# Shaping a minibinder for a MerR family regulator

The target is a MerR family transcriptional regulator from Pseudomonadota: MKIGEIANAAGVTTSRIRFYEKRGIIAPAARGPNGYRDYPEDLIALLRFIEQAQGLGFTLREIASVEVRSGPHPISCAEAIGLLAKKRDAVDALIAEAEERKRRIDSLISELQESQARSED

The starting design is a minibinder of 71 residues: SEEEEDYREALREGRAALRRARSPIVRRALRRLIRGAERRDEKAYNILWEAATQVQKGEPDLEVEELIAEQ

Backbone model:
């Protein structure tokens, strides 16, 4: 398929496809008989996977570390579970930091409320 | 050219990300990367596009800072 057909089907720009190709995230285009770039149709599934993974916060380096397959399922279930578990752990760490910050704020509010009550006595 | 189109698209994405970013560290890094991509610095272009995507996808600033630092 031509790059424009792939872009429309995957919902991405042609510039994004060329960027992924340049970064080695997708295979280089094959050359047709006339020297035009020719992309396999199963690239559509891979592009949708990359966009979805980035939407979940995966970096291109993390995505590129995965050996992907041709066809509708670019990675195995076991591989997907492993990546998602690592991302979940990172998100859990951010939640814990936010909760600790909230606890510190609550403690300061309590101290100020005690101070206010003592002054009114 | 395709290369000029690709730089313009990366700059569009980067400027949109700059409007969204809240961290002063991320904002300063994006401004530097945008200036580099305006000069057609390929390293700045590659980093800008990935950083802009992460900001627009709503990644926490700490994750985006780590991504930029890895570059």
């Amino acid at each position: 398929m031509k790059i424009g057909e792939i872009a429309n089907a995957a919902g991405v720009t042609t510039s994004r496809i060329r960027f992924y190709e340049k970064r080695g995230i997708i295979a280089p285009a094959a050359r047709g008989p006339n020297g035009y770039r020719d992309y396999p149709e199963d690239l559509i599934a891979l592009l949708r996977f990359i966009e979805q993974a980035q939407g979940l916060g995966f970096t291109l380096r993390e995505i590129a570390s995965v050996e992907v397959r041709s066809g509708p399922h670019p990675i195995s279930c076991a591989e997907a579970i492993g990546l998602l578990a690592k991302k979940r752990d990172a998100v859990d760490a951010l939640i814990a930091e936010a909760e600790e910050r909230k606890r510190r704020i609550d403690s300061l509010i309590s101290e100020l409320q005690e101070s206010q009550a003592r002054s009114e006595d | 050219s395709e290369e000029e189109e690709d730089y313009r698209e990366a700059l569009r994405e980067g400027r949109a990300a700059l409007r969204r970013a809240r961290s002063p560290i991320v904002r300063r890094a994006l401004r530097r990367l945008i200036r580099g991509a305006e000069r057609r610095d390929e390293k700045a272009y590659n980093i800008l596009w990935e950083a802009a995507t992460q900001v627009q996808k709503g990644e926490p600033d700490l994750e985006v800072e780590e991504l930029i630092a890895e570059q």

The site on the target includes a helix carrying S15, F19 and the basic residues R16, R18, K22 and R23, with R37 on a nearby strand. It continues across Q54, G55 and the loop from G57 to T59, and reaches a helical surface around L94. The binder faces it with helices 1, 3 and 4 and a connecting loop.

All structures and outcomes here come from computer prediction, and none has been measured in a lab. Each candidate carries a mutation made in the current lead, the best design so far, and is compared with it. The starting design is the first lead.

## Helices 1 and 3 at the basic patch

What does E2->N do at the start of the binder's helix 1? Computed binding goes down sharply. In the current lead, E2 lies against the target's R18 and forms salt bridges with R18 and R37. With asparagine, the binder can no longer be placed reliably on the target. Asparagine is polar but shorter and neutral, so it probably lacks both the reach and the charge to hold these arginines.

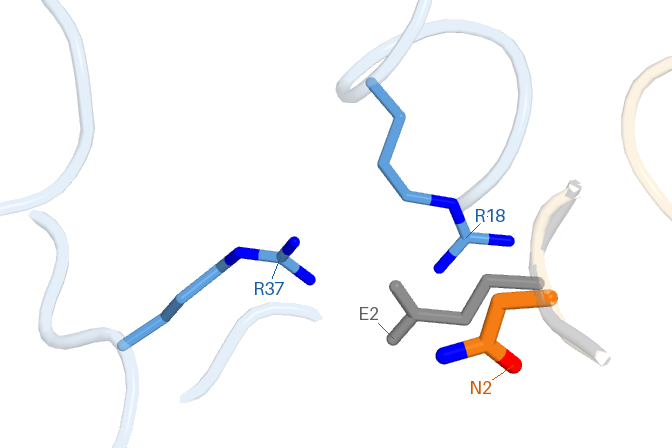
E2->N is overlaid on the earlier design's pose, with the old side chain in gray, the new one in orange and the target's R18 and R37 in blue. Only one of the repeated predictions is pictured each time, with dashes for its possible hydrogen bonds; a bond that most other predictions lack is treated as absent in the text.

How does E13->K, further along helix 1, fare? The candidate is a far poorer predicted binder. The binder's E13 has no consistent contact with the target in the current lead, yet the lysine version has no dependable binding mode. No lost contact explains this. One possibility is that reversing the charge creates repulsion near the target's R16, since charges act on each other without touching.

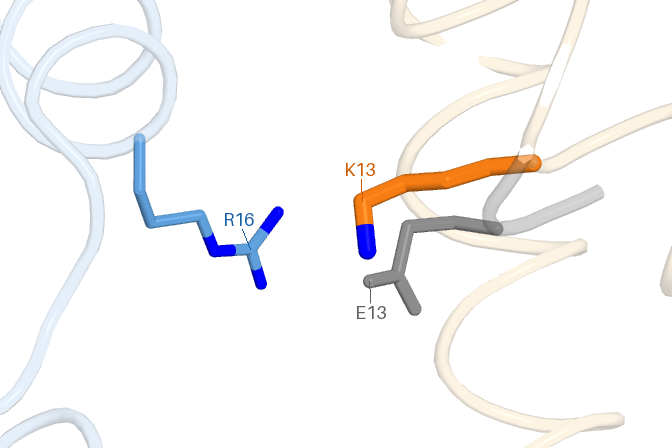
The binder's E13->K is shown with the target's R16.

What happens with E50->I in the binder's helix 3? The mutation is predicted to be harmless, with no real gain, so the lead keeps E50. The glutamate forms a salt bridge with the target's R23, rests on L60 and hydrogen bonds to its backbone. Isoleucine instead leans on the target's F19, while the binder's K57 and L62 lose touch with the target's G55 and L94, respectively. The new nonpolar contact may offset these losses.

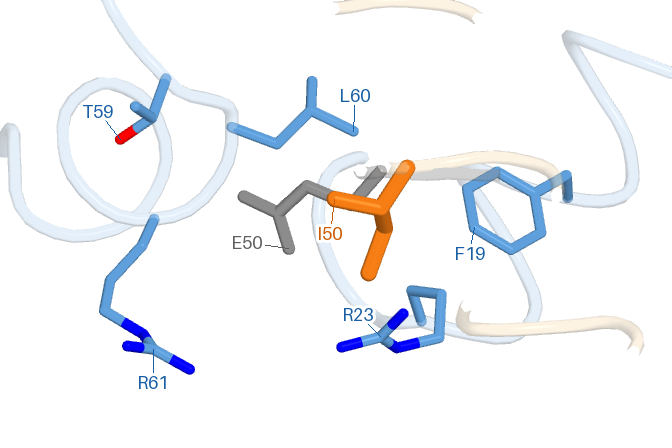
E50->I appears among the target's F19, R23, T59, L60 and R61.

Back in helix 1, what is the effect of D6->V? The candidate is expected to be a much weaker binder. The binder's D6 fits against the target's S15 and R18, with a hydrogen bond to the serine and a salt bridge to the arginine. Valine's side chain can make neither bond, which may be why the prediction finds no convincing complex.

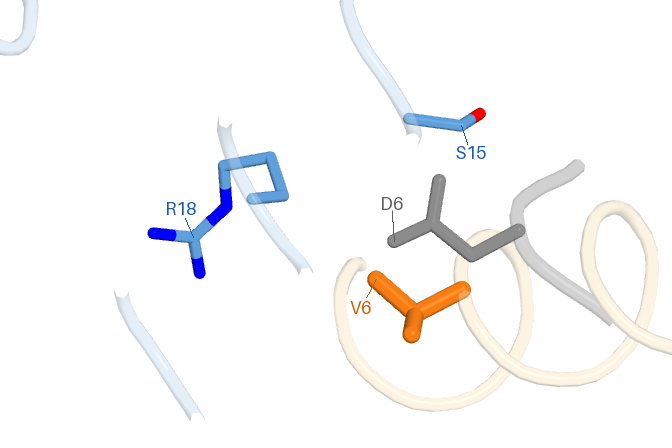
D6->V is drawn beside the target's S15 and R18.

How does the binder respond to E2->M? This mutation is predicted to be very harmful, and the binder's placement becomes uncertain. Methionine is long and flexible enough that it could lie along the target's R18, but it cannot replace glutamate's salt bridges to R18 and R37. Length alone therefore seems insufficient here.

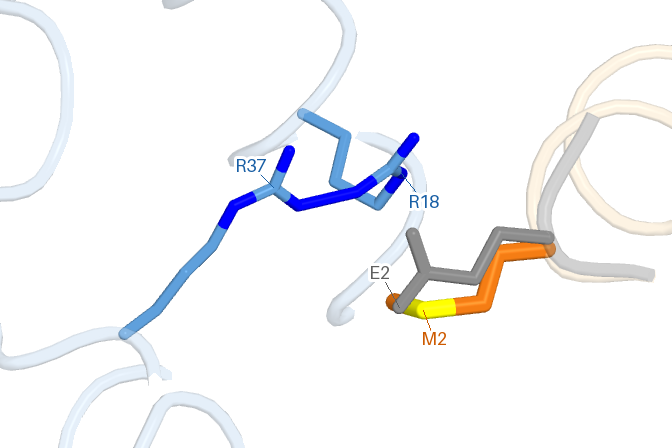
E2->M is shown with the target's R18 and R37.

What about E2->K at the same position? Computed binding falls steeply, and no trustworthy arrangement emerges. Lysine puts a positive charge where glutamate pairs with the target's R18 and R37. Repulsion may contribute, but neutral asparagine and methionine also do badly, so the simplest shared explanation is the missing negative charge.

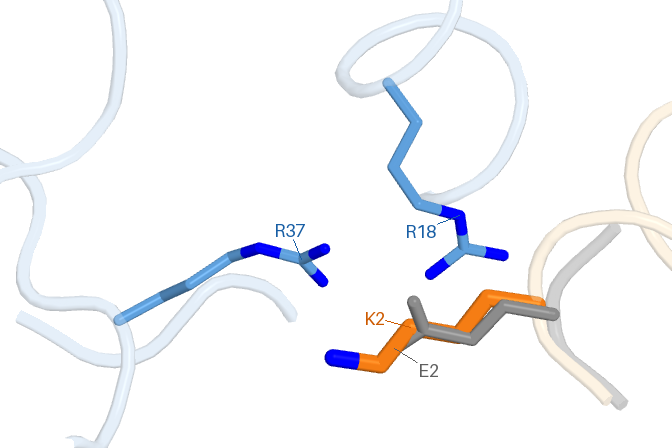
E2->K is laid onto the earlier design's pose beside the target's R18 and R37.

What does W49->F do in the binder's helix 3? The candidate is a better predicted binder and becomes the current lead. Phenylalanine covers the same target residues as tryptophan: S15, R16 and F19. Elsewhere, the binder's E13 gains a salt bridge to the target's R16. The smaller ring may preserve the packing while giving that arginine room to reach helix 1.

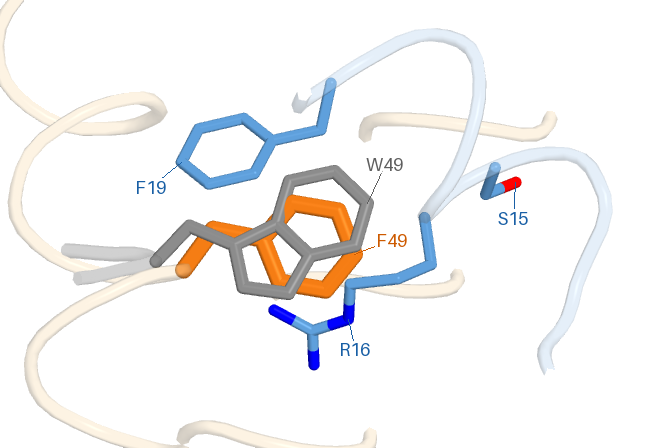
W49->F is shown with the target's S15, R16 and F19.

With F49 carried forward, how does D6->E fare in helix 1? It gives a much poorer predicted binder. Aspartate's bonds to the target's S15 and R18 give way to a complex too uncertain to interpret. Glutamate keeps the charge but adds a methylene group, which probably pushes the carboxylate out of position. Together with the valine result, this suggests that binder position 6 needs both an acid and a short reach.

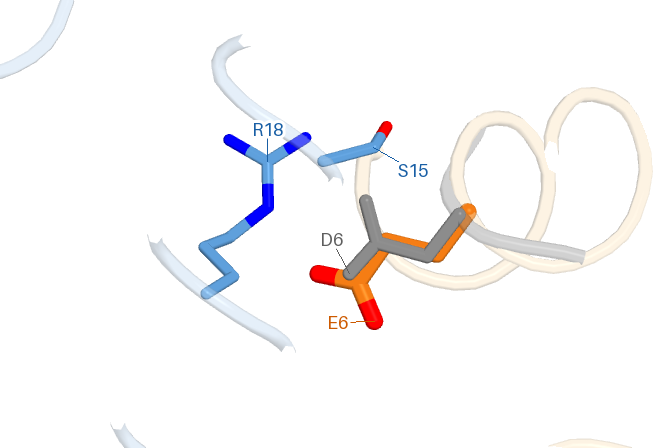
D6->E is superimposed on the earlier design's pose, with the target's S15 and R18.

What follows from T53->D in helix 3? Computed binding stays about level, and the lead retains T53. Threonine hydrogen bonds to the target's R16 and touches the target's Q54. Aspartate lies against R16, forms a salt bridge with it and hydrogen bonds to that same Q54, while a backbone hydrogen bond appears between the binder's F49 and R16. However, the new charge also sits near the target's acidic E51, and repulsion there may cancel the gains.

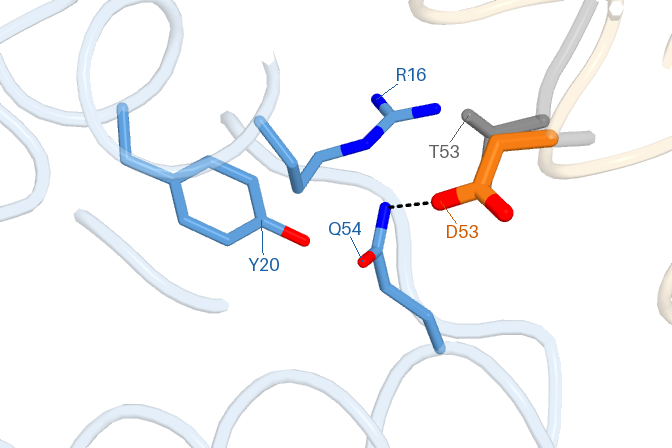
T53->D is drawn with the target's R16, Y20 and Q54.

How does E9->K affect helix 1? The candidate is expected to be a far weaker binder. The binder's E9 rests against the target's S15, whereas the lysine version has no well-defined position on the target. E9 has no salt bridge to lose, so the cause may be broader: a positive charge on this acidic face of the binder is a poor match for the arginine-rich surface opposite.

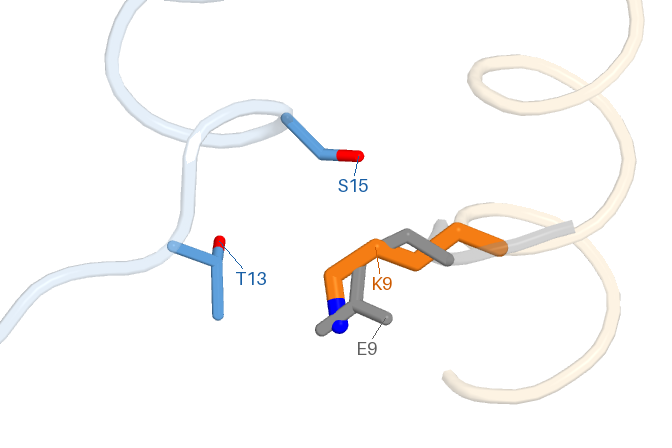
E9->K appears beside the target's T13 and S15.

## Helix 4 at the edge of the site

What does E70->D do near the binder's C terminus? It is predicted to be harmless but no improvement, and it is not carried forward. Glutamate only grazes the target's R61 in the current lead, while aspartate forms a salt bridge with it. The binder's E59 also gains a hydrogen bond to the backbone of the target's G57, and its E63 settles against the target's L94. These peripheral contacts may add little because water competes for exposed polar groups.

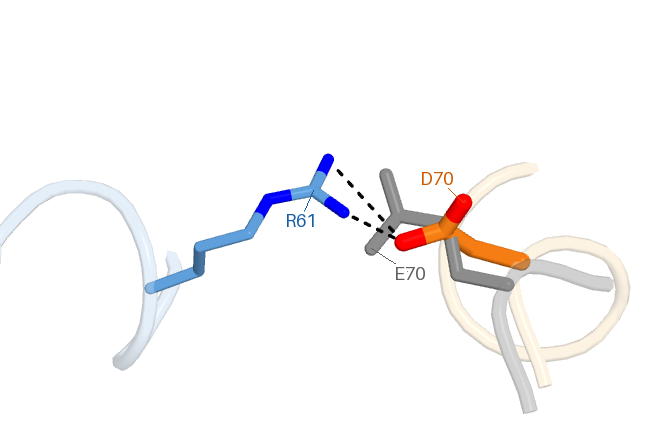
E70->D is shown with the target's R61.

What is the result of E66->R, a turn earlier in helix 4? Computed binding goes up, and this candidate becomes the current lead. The binder's E66 has no lasting target contact, whereas arginine forms a salt bridge with the target's E97. A backbone hydrogen bond also appears between the binder's F49 and the target's R16. The benefit could come from the new contacts, from removing an acid near E97, or from both.

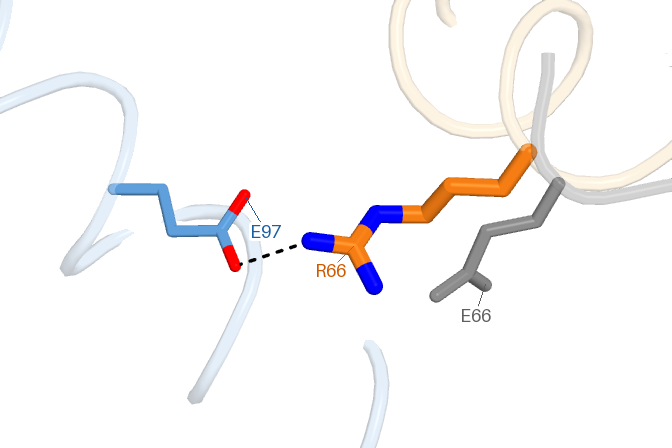
E66->R is drawn with the target's E97.

What if that arginine is replaced, in R66->P? The candidate is expected to bind about as well, and the lead keeps R66. Proline gives up the salt bridge to the target's E97 and finds no steady partner. Other contacts shift: the binder's E50 and Q54 engage the target's Q54, and its E63 meets the target's G57, while its D6 and K57 lose some packing.

Proline often disrupts helices, but may be tolerated this close to the chain's end. Since the salt bridge proves dispensable in the prediction, removing glutamate may be the benefit that arginine and proline share.

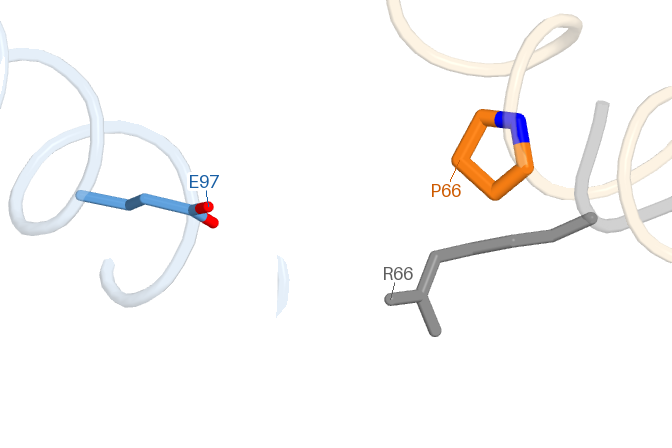
R66->P is shown with the target's E97.

## Around the target's F19 and R16

How does Y45->I fare in the binder's helix 3? It is predicted to be strongly harmful. Tyrosine lies against the target's F19, and with isoleucine the prediction cannot settle on a reliable complex. Isoleucine is hydrophobic, but its short, branched side chain probably cannot reproduce the reach and flat surface of an aromatic ring.

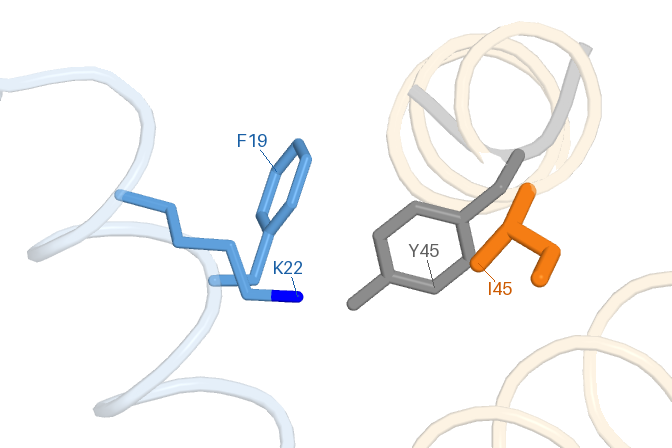
Y45->I appears with the target's F19 and K22.

What does E13->D change in helix 1? Computed binding is essentially unchanged, so E13 stays. Either acid forms a salt bridge with the target's R16. The binder's E9 gains a hydrogen bond to the target's T13, while its F49 loses the backbone hydrogen bond with R16 and its T53 loses contact with the target's Q54. Set beside the lysine result in the starting design, this suggests that charge matters more than length at binder position 13.

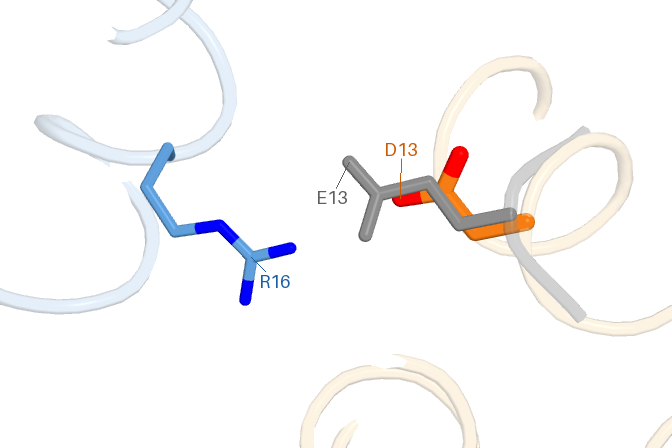
E13->D is drawn beside the target's R16.

## The loop between helices 3 and 4

What does E59->V do in this binder loop? The mutation is predicted to be helpful, and the candidate becomes the current lead. Glutamate only brushes the target's G57, whereas valine nestles against G55 and G57. The binder's K57 also shifts its packing from the target's Q54 to E51. Glycines leave their backbone accessible, and a compact nonpolar side chain probably covers that surface better than a flexible, charged one.

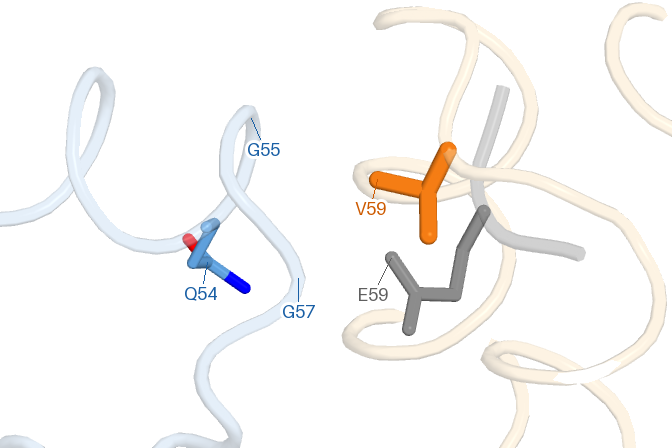
E59->V is shown with the target's Q54, G55 and G57.

## What this target wants from a binder

The best design overall combines W49->F, E66->R and E59->V: SEEEEDYREALREGRAALRRARSPIVRRALRRLIRGAERRDEKAYNILFEAATQVQKGVPDLEVERLIAEQ

It is a far better predicted binder than the starting design, and its interface is modelled with confidence.

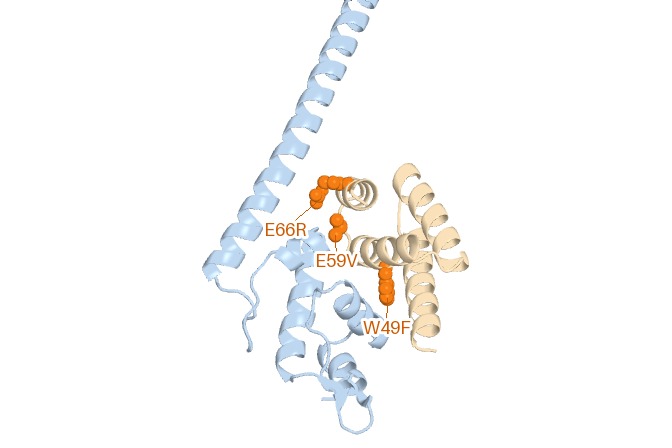
The whole final complex shows the target in pale blue and the binder in pale orange, with side chains that differ from the start as orange spheres.

The predictions favor an acidic face on the binder's helix 1. E2, E5 and D6 surround the target's R18, with E2 also reaching R37. The binder's E9 lies against the target's T13 and S15, and either acid at position 13 pairs with the target's R16. On helix 3, they favor aromatic rings against the target's F19: tyrosine at position 45, and phenylalanine over tryptophan at 49.

Toward the edge, the predictions prefer compact, nonpolar valine at binder position 59, and arginine or proline over glutamate at 66. Binder positions 50, 53 and 70 each tolerate the alternative tried, without a computed gain.

For predicted binding, the changes to avoid in the binder are removing the acid at position 2, replacing the aspartate at 6 even with glutamate, putting lysine at 9 or 13, and trading the ring at 45 for a branched side chain.